# Designing a nanobody against the UPF0250 protein COB30_24000

A site that mixes hydrocarbon with charge poses a particular problem: a binder must cover the nonpolar surface without burying polar groups that then have no partner. The UPF0250 protein COB30_24000, from an Ectothiorhodospiraceae bacterium, offered such a site, with methionine and leucine side chains close to lysine, arginine and acidic residues. Every structure and change in binding described here came from a computer model that judged predicted interfaces, and none was measured.

Target sequence: MSTDDTDNNGKNNGINNGNNGDRATNRNHSDDLESVIKYPCEFPVKAMGKNDAQLEAAVLDIIHRHAPGLKEGAIKTRPSSNGKYLSITITITAQNRAQLDAIYQELTDCERVLMAL

Starting nanobody: QVQLQESGGGLVQAGGSLRLSCAASGSISSGDYMGWYRQAPGKEREFVAGIKSRRGTNYADSVKGRFTISRDNAKNTVYLQMNSLKPEDTAVYYCAVLRVEIDEEDGDFYFVGDYWGQGTQVTVSS

Modelled complex:
């Protein structure tokens, strides 16, 4: 049993791994969305923390260990309006749900990461 | 605007327990980050424990297994249960809230505000 698998539906970017509550229903034959995301898919992992180089390094280390081979331009950062916080988006090619769950568990365990989506 | 007030501090012998409370004025969202920090005299403020929106909790290594953070959304209150206290835990304890919004269009975090309580003194005697 894994507590890390409980809720991943908020992390889908509009491709339907997060639509799991109705997977048996006839949603739409066009593949607009499914309750299960089709892997592999492009997935923007988002984190926020205090704006310093140690945050960026910690987030990159977590992502690279689980999803090596990031494309050029995969990493985007944006400081908050007051400059105290940094939002980091790293777009990965997610291979399966277990990979994403592991990433988010490590982001949760990282004290430098205050929020993750 | 959020105002935070800590309570529950005091003097306790080593090995003892205290429960800190942080009451918020107005609603705090389940989407907010909430944390406990502490500052001993002459030292920088350090992280103790946090609740990360929709993710879970985490702790500084120095308090893991001894401290537990929790929240009661109906009471707009965050707690820190502190067990097996040590003299090294002596500090002023502050609660903090980081409020963000998520933009519907880009799915990204936008800072709204960070709020701090005035602190509550915890003194652990040997």
């Amino acid at each position: 049993m894994s507590t890390d698998d409980t809720d991943n539906n908020g992390k889908n970017n509009g491709i339907n791994n997060g639509n799991n509550g109705d997977r048996a229903t006839n949603r739409n034959h066009s593949d607009d969305l499914e309750s299960v995301i089709k892997y592999p898919c492009e997935f923007p992992v988002k984190a926020m923390g205090k704006n310093d180089a140690q945050l960026e390094a910690a987030v990159l280390d977590i992502i690279h260990r689980h999803a090596p081979g990031l494309k050029e331009g995969a990493i985007k950062t944006r400081p908050s309006s007051n400059g105290k916080y940094l939002s980091i988006t790293i777009t990965i090619t997610a291979q399966n749900r277990a990979q994403l769950d592991a990433i988010y568990q490590e982001l949760t365990d990282c004290e430098r990461v205050l929020m993750a989506l | 605007q959020v105002q935070l007030q800590e309570s529950g501090g005091g003097l306790v012998q080593a090995g003892g327990s205290l429960r800190l409370s942080c009451a918020a004025s107005g609603s705090i969202s389940s989407g907010d980050y909430m944390g406990w920090y502490r500052q001993a005299p002459g030292k920088e403020r350090e992280f103790v424990a946090g609740i990360k929106s929709r993710r879970g909790t985490n702790y500084a290594d120095s308090v893991k297994g001894r401290f537990t953070i929790s929240r009661d959304n109906a009471k707009n209150t965050v707690y820190l249960q502190m067990n097996s206290l040590k003299p090294e835990d002596t500090a002023v304890y502050y609660c903090a809230v980081l409020r963000v919004e998520i933009d519907e269009e880009d799915g990204d975090f936008y800072f709204v505000g960070d709020y701090w309580g005035q602190g509550t003194q915890v003194t652990v005697s040997s």

Residues are numbered sequentially along each chain, without an antibody numbering scheme. In each round, a script made substitutions in the parent, the best design up to that point, and the variant was compared with it. Substituted residues always belong to the nanobody.

Round 1. Ser53→Asn + Ile102→Glu + Tyr110→Gly changed CDR2 and CDR3 together. Ser53 had grazed target Met115, while Ile102 had rested on target Leu117 and Tyr110 on target Arg78. The variant ranked far worse, and no reliable pose emerged. Putting a charge beside a leucine and removing an aromatic ring could each have been costly.

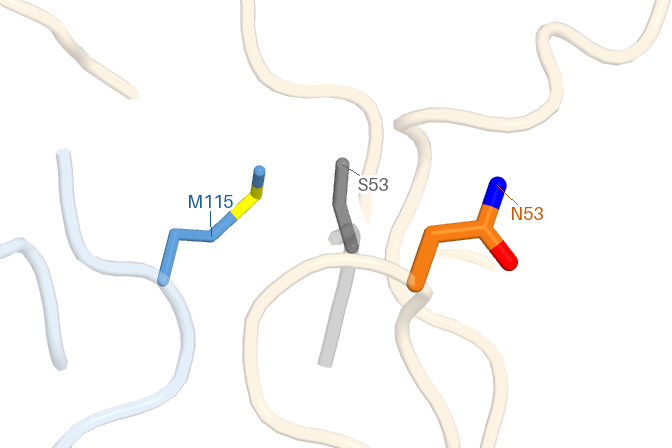
Ser53→Asn near target Met115, overlaid on the parent's pose, with the old side chain gray, the new one orange and target residues blue. Dashes in these pictures mark polar contacts in a single prediction; the discussion ignores those that don't recur across predictions.

Round 2. Asp108→Gln + Phe109→Trp altered neighbours in CDR3. Asp108 had formed a salt bridge with target Arg78, and Phe109 had lain against target Lys46, Ala47, Met48 and Met115 through Leu117. Predicted binding was much weaker. In a shifted pose, Gln108 hydrogen-bonded to target Lys46 and Thr89, while Trp109 kept only target Lys46, Met48 and Leu117. Neutral hydrogen bonds may have been poor compensation for the ion pair, or the indole may have fitted badly.

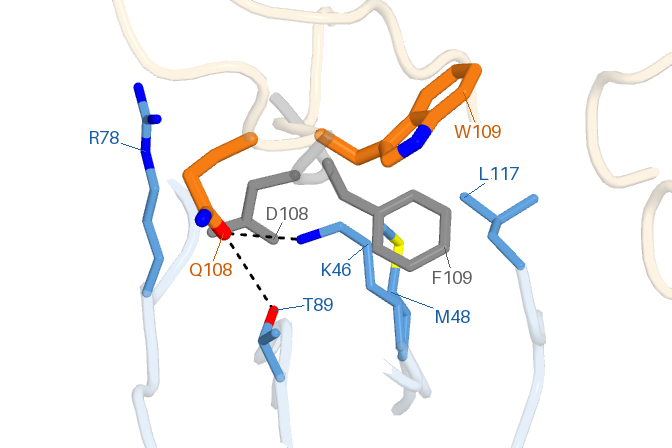
Asp108→Gln + Phe109→Trp with target Lys46, Met48, Arg78, Thr89 and Leu117, the parent overlaid on the new pose.

Round 3. Arg55→Gln + Leu98→Trp + Tyr110→Glu came next. In CDR2, Arg55 had touched target Tyr104 and Thr108 and hydrogen-bonded to the backbone of target Ala116. In CDR3, Leu98 had met target Tyr85 and Leu114, and Tyr110 target Arg78. The predicted effect was strongly negative, with no trustworthy pose. Although glutamate can pair with arginine, any such benefit may have been outweighed by lost packing or crowding at position 98.

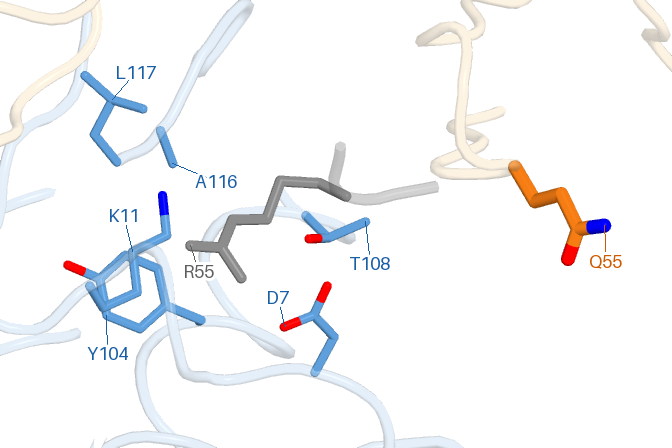
Arg55→Gln near target Tyr104, Thr108 and Ala116, overlaid on the parent's pose.

Round 4. Ile102→Glu + Phe109→Pro + Val112→Ala all fell in CDR3. Ile102 had touched target Leu117, Phe109 had spanned the patch around target Met48, and Val112 had made no lasting contact. This variant ranked worse. The pose moved, leaving Glu102 and Ala112 without steady partners and Pro109 against target Lys46 and Leu117. Nanobody Asp103 gained a salt bridge to target Arg78, but Leu98 and Val100 lost packing, suggesting a net loss of nonpolar contact.

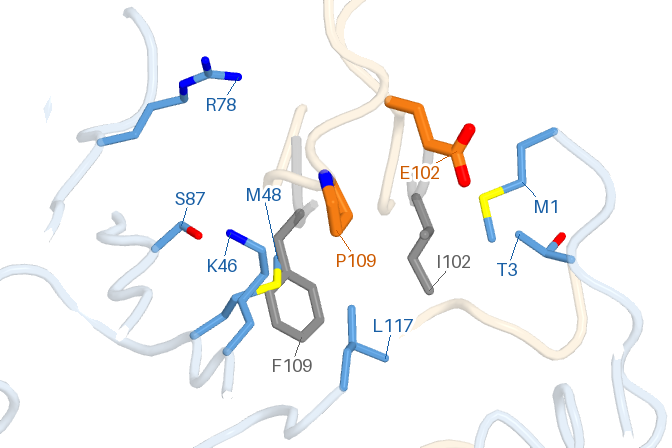
Ile102→Glu + Phe109→Pro with target Lys46, Met48, Arg78 and Leu117.

Round 5. Lys52→Phe + Asp108→Gln removed two charges. Lys52, in CDR2, had hydrogen-bonded to the backbone of target Leu107, Thr108, Cys110 and Val113, and Asp108 had paired with target Arg78. Predicted affinity was far lower, and the model could not place the nanobody with confidence. An ammonium group suits the carbonyls exposed at a helix end, whereas a phenyl ring donates no hydrogen bond. That loss, the missing carboxylate or both may have been responsible.

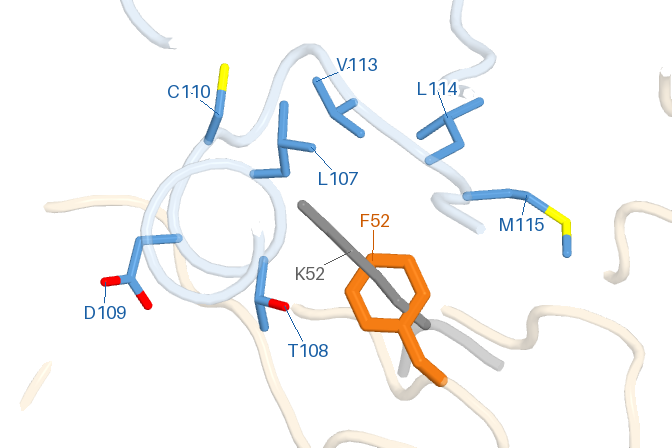
Lys52→Phe beside target Leu107, Thr108, Cys110 and Val113, overlaid on the parent's pose.

Round 6. Lys52→Tyr + Asp106→Gly replaced the same backbone-binding lysine and a CDR3 aspartate that had only brushed target Lys46. The pair was predicted to be tolerated, ranking about level with the parent, which was kept. In a new pose, Tyr52 lay on target Met115 and hydrogen-bonded to the backbone of target Ala116, a bond that nanobody Arg55 gave up. Gly106 had no steady contact. Tyrosine, unlike phenylalanine, carries a hydroxyl, which probably helped replace the old polar contacts with new ones.

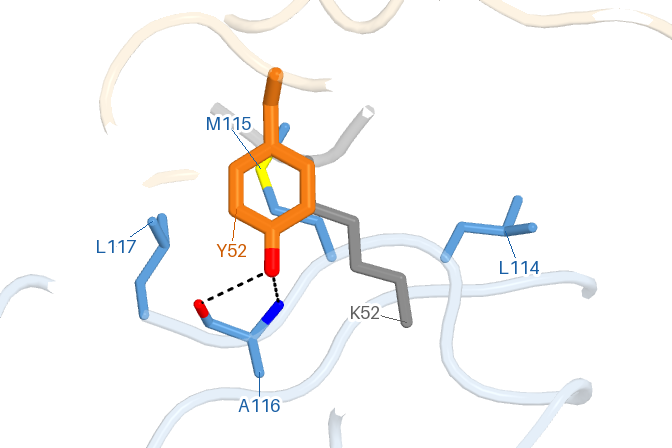
Lys52→Tyr with target Leu114 through Leu117, the parent overlaid on the new pose.

Round 7. Asp108→Tyr + Phe109→Leu exchanged the partner of target Arg78 and the ring beside target Met48. The combination was predicted to be severely damaging and gave no dependable pose. Leucine preserved hydrophobic character, so the lost charge or added bulk at 108 was a plausible cause, though the two changes could not be separated.

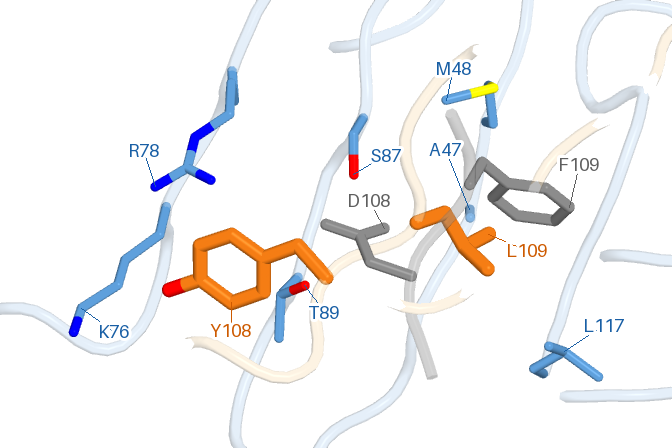
Asp108→Tyr + Phe109→Leu near target Met48, Lys76, Arg78 and Leu117.

Round 8. Tyr110→Trp + Phe111→Tyr kept both CDR3 positions aromatic. Tyr110 had rested on target Arg78, and Phe111 on target Ser80, Asn82 and Tyr85. The design ranked far worse, and its placement was uncertain. Substitutions that look conservative still change shape and polarity, and there may have been no room for the larger ring or the extra hydroxyl.

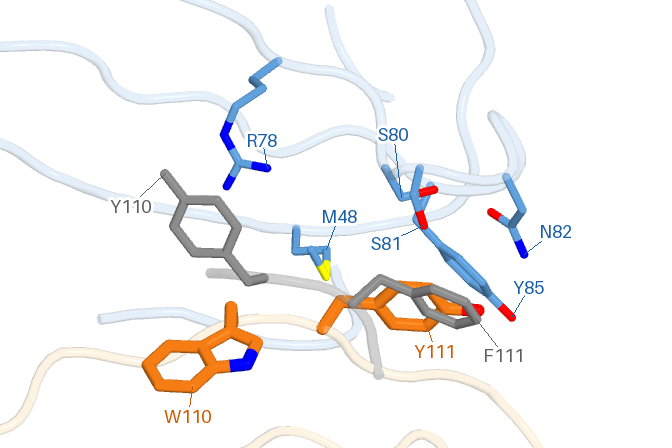
Tyr110→Trp + Phe111→Tyr near target Arg78, Ser80, Asn82 and Tyr85, overlaid on the parent's pose.

Round 9. Gly31→Pro + Arg54→Tyr + Gly56→Ile affected CDR1 and CDR2 residues that had only skimmed target Met115, Leu117 and Thr108, respectively. Predicted binding was far weaker, with no credible pose. Such slight contacts did not explain the result. Proline and β-branched isoleucine restrict the backbone much more than glycine, so the loops may have been distorted.

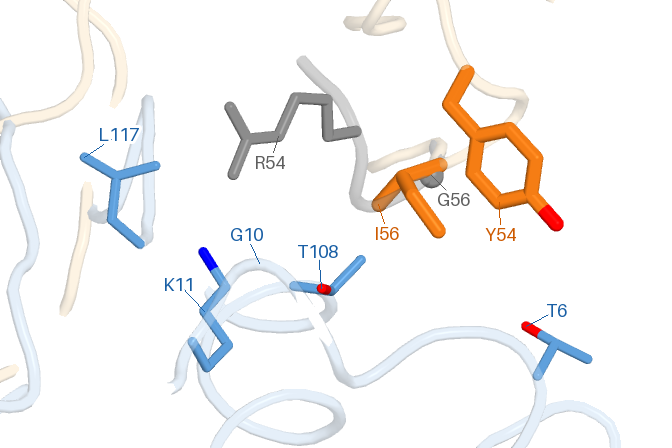
Arg54→Tyr + Gly56→Ile near target Thr108 and Leu117, overlaid on the parent's pose.

Round 10. Tyr33→Ser + Tyr110→Lys removed a CDR1 ring from target Leu114 and Met115 and a CDR3 ring from target Arg78. The predicted effect was negative. After a shift in pose, Ser33 still touched target Met115 and hydrogen-bonded to the backbone of target Leu114, but Lys110 found no stable partner. Serine probably covered too little nonpolar surface, and lysine may have been repelled by the arginine.

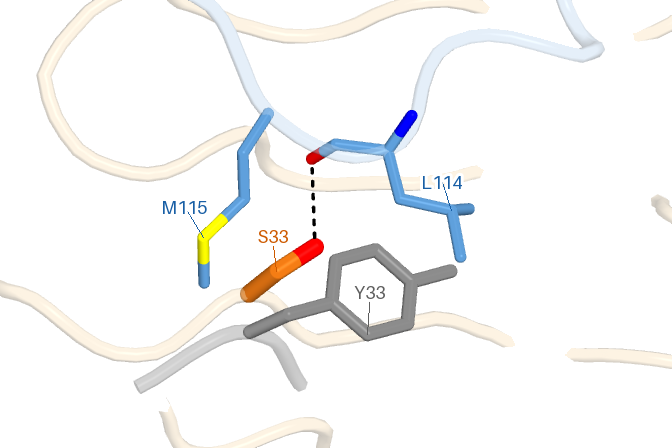
Tyr33→Ser with target Leu114 and Met115.

Round 11. Asp108→Glu + Phe109→Tyr lengthened the acid paired with target Arg78 and added a hydroxyl to the ring near target Met48. Predicted affinity was much lower, and no convincing pose was found. Keeping the charge and the ring was therefore insufficient, perhaps because the acid's reach mattered or the hydroxyl lacked a partner.

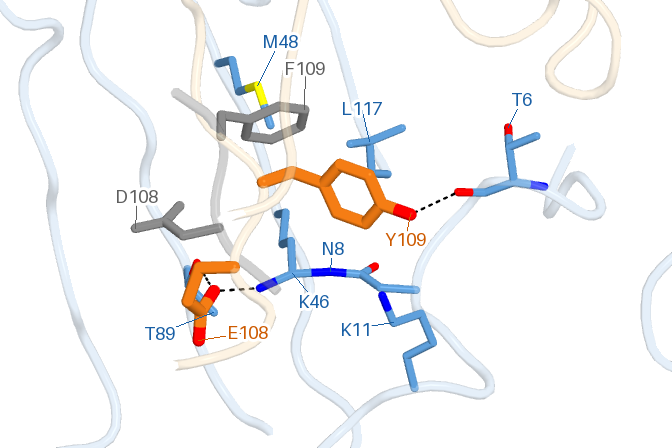
Asp108→Glu + Phe109→Tyr near target Lys46, Met48, Thr89 and Leu117.

Round 12. Asn58→Arg + Gly107→Trp enlarged two residues. Asn58, in CDR2, had touched target Asp109, while Gly107, in CDR3, had barely reached target Lys46 and Leu117. The variant ranked far below the parent and had no well-defined pose. Arginine might have complemented the nearby acid, but either large side chain could have caused crowding.

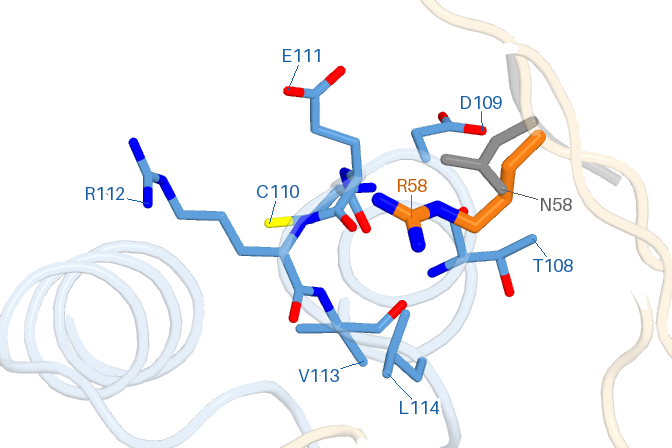
Asn58→Arg near target Asp109, Glu111 and Arg112, overlaid on the parent's pose.

Round 13. Asp108→Leu + Phe109→Glu swapped the order of acidic and hydrophobic residues, where aspartate had faced target Arg78 and phenylalanine the surface around target Met48 and Met115. The swap was predicted to be very damaging, leaving the pose unresolved. It probably mismatched both positions, presenting hydrocarbon to a charge and charge to hydrocarbon.

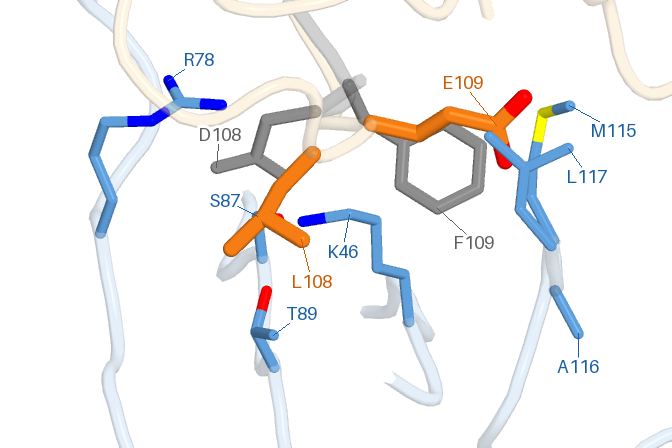
Asp108→Leu + Phe109→Glu near target Lys46, Arg78, Met115 and Leu117, overlaid on the parent's pose.

Round 14. Lys52→Tyr + Phe109→Pro replaced the lysine bound to the target backbone around Thr108 and the ring lying across target Met48 and Met115. The variant ranked better and became the parent. In a shifted pose, Tyr52 packed against target Met115 and Leu117 and hydrogen-bonded to the backbone of target Ala116. Pro109 met target Lys46, Met48 and Leu117, and its backbone bonded to target Ser87. Nanobody Phe47 moved from target Glu111 to Leu114, a more natural partner for a phenyl ring. Neither substitution had brought a gain with different companions in rounds 4 and 6. They may have supported the same new pose, or those companions may have masked a benefit.

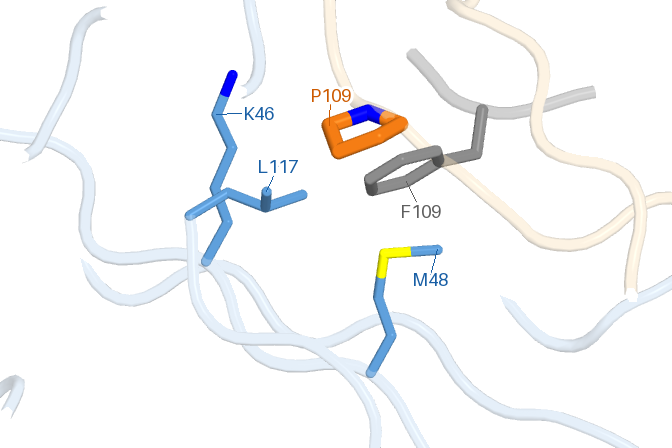
Phe109→Pro with target Lys46, Met48 and Leu117, the earlier parent overlaid on the new pose.

Round 15. Gly107→Lys + Asp114→Ile changed CDR3 in the new parent. The backbone of Gly107 had hydrogen-bonded to target Lys46, and Asp114 had formed a salt bridge with target Lys84 and a hydrogen bond with target Tyr85. Predicted binding was much weaker. The nanobody shifted, Lys107 made no steady contact, and Ile114 lay against target Tyr85 and Leu114. That packing apparently could not repay the lost polar bonds, and the added lysine was probably ill suited to a basic surface.

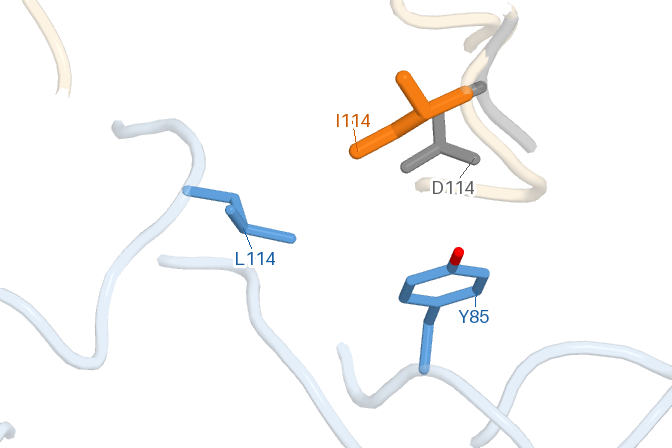
Asp114→Ile with target Tyr85 and Leu114, the parent overlaid on the new pose.

Round 16. Tyr33→Leu + Ser53→Gly + Gly56→Asn involved the ring on target Leu114 and Met115 and two CDR2 residues now without steady contacts. The set was predicted to be advantageous and was carried forward. Leu33 kept both partners, while Gly53 and Asn56 gained none. Nanobody Asn58 acquired a hydrogen bond to the backbone of target Cys110 but stopped packing against target Leu114. A better aliphatic fit or a subtly reshaped CDR2 was possible, but the contacts singled out no substitution.

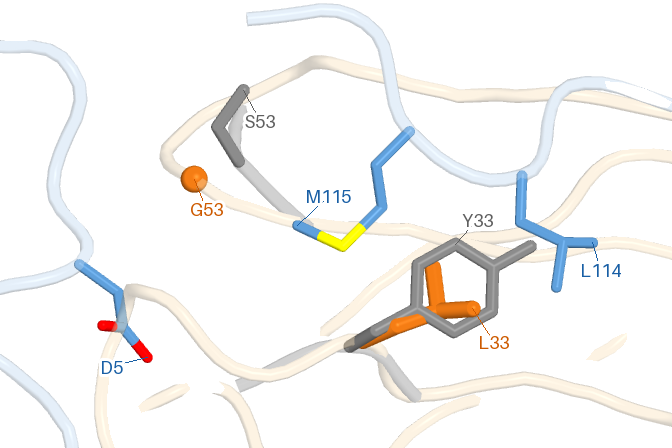
Tyr33→Leu + Ser53→Gly with target Leu114 and Met115, the earlier parent overlaid on the new pose.

Round 17. Ser29→Asp + Tyr52→Val + Tyr59→Arg spanned CDR1 and CDR2. Ser29 had no regular partner, Tyr52 had engaged target Met115, Ala116 and Leu117, and Tyr59 had grazed target Glu111. The variant ranked far worse. The pose changed and Val52 retained only target Met115, while Asp29 and Arg59 added no contacts. The likeliest reason was that valine lacked tyrosine's reach and hydroxyl.

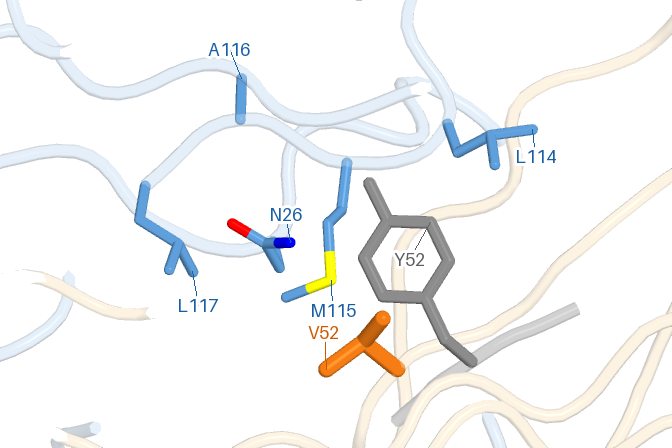
Tyr52→Val with target Leu114 through Leu117.

The best design was that of round 16, carrying Tyr33→Leu + Lys52→Tyr + Ser53→Gly + Gly56→Asn + Phe109→Pro. It ranked far better than the starting nanobody, and its interface was predicted with confidence.

Final nanobody: QVQLQESGGGLVQAGGSLRLSCAASGSISSGDLMGWYRQAPGKEREFVAGIYGRRNTNYADSVKGRFTISRDNAKNTVYLQMNSLKPEDTAVYYCAVLRVEIDEEDGDPYFVGDYWGQGTQVTVSS

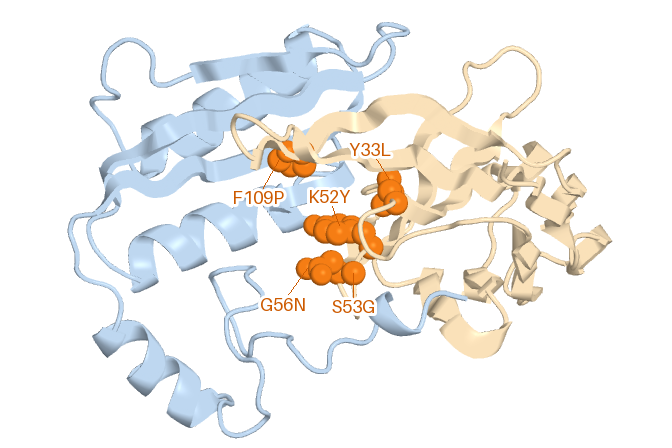
The final complex, with the target pale blue, the nanobody pale orange and side chains that differ from the start as orange spheres.

For this target, the predictions favored nonpolar cover over Met48, Leu114, Met115 and Leu117. Nanobody Leu33, Phe47, Val100, Pro109 and Phe111 supplied it, together with Tyr52, which combined a ring with a hydrogen bond to the target backbone. Nanobody Asn58 added bonds to the backbone of target Cys110 and Val113. The target's basic residues were matched by CDR3 aspartates: Asp103 with target Arg78, Asp106 with target Lys76, Asp108 with target Lys46 and Lys76, and Asp114 with target Lys84. Nanobody Tyr110 and Leu98 rested on target Arg78 and Tyr85, respectively.

The predictions disfavored variants that replaced nanobody Asp108, Tyr110 or Asp114, enlarged Gly107, or put small side chains such as serine at 33 or valine at 52. Because substitutions always came in groups, these cautions apply most firmly to the combinations tried. Overall, the model preferred closely fitted nonpolar side chains on the methionines and leucines, hydrogen bonds to exposed backbone, and short acids facing the lysines and arginine.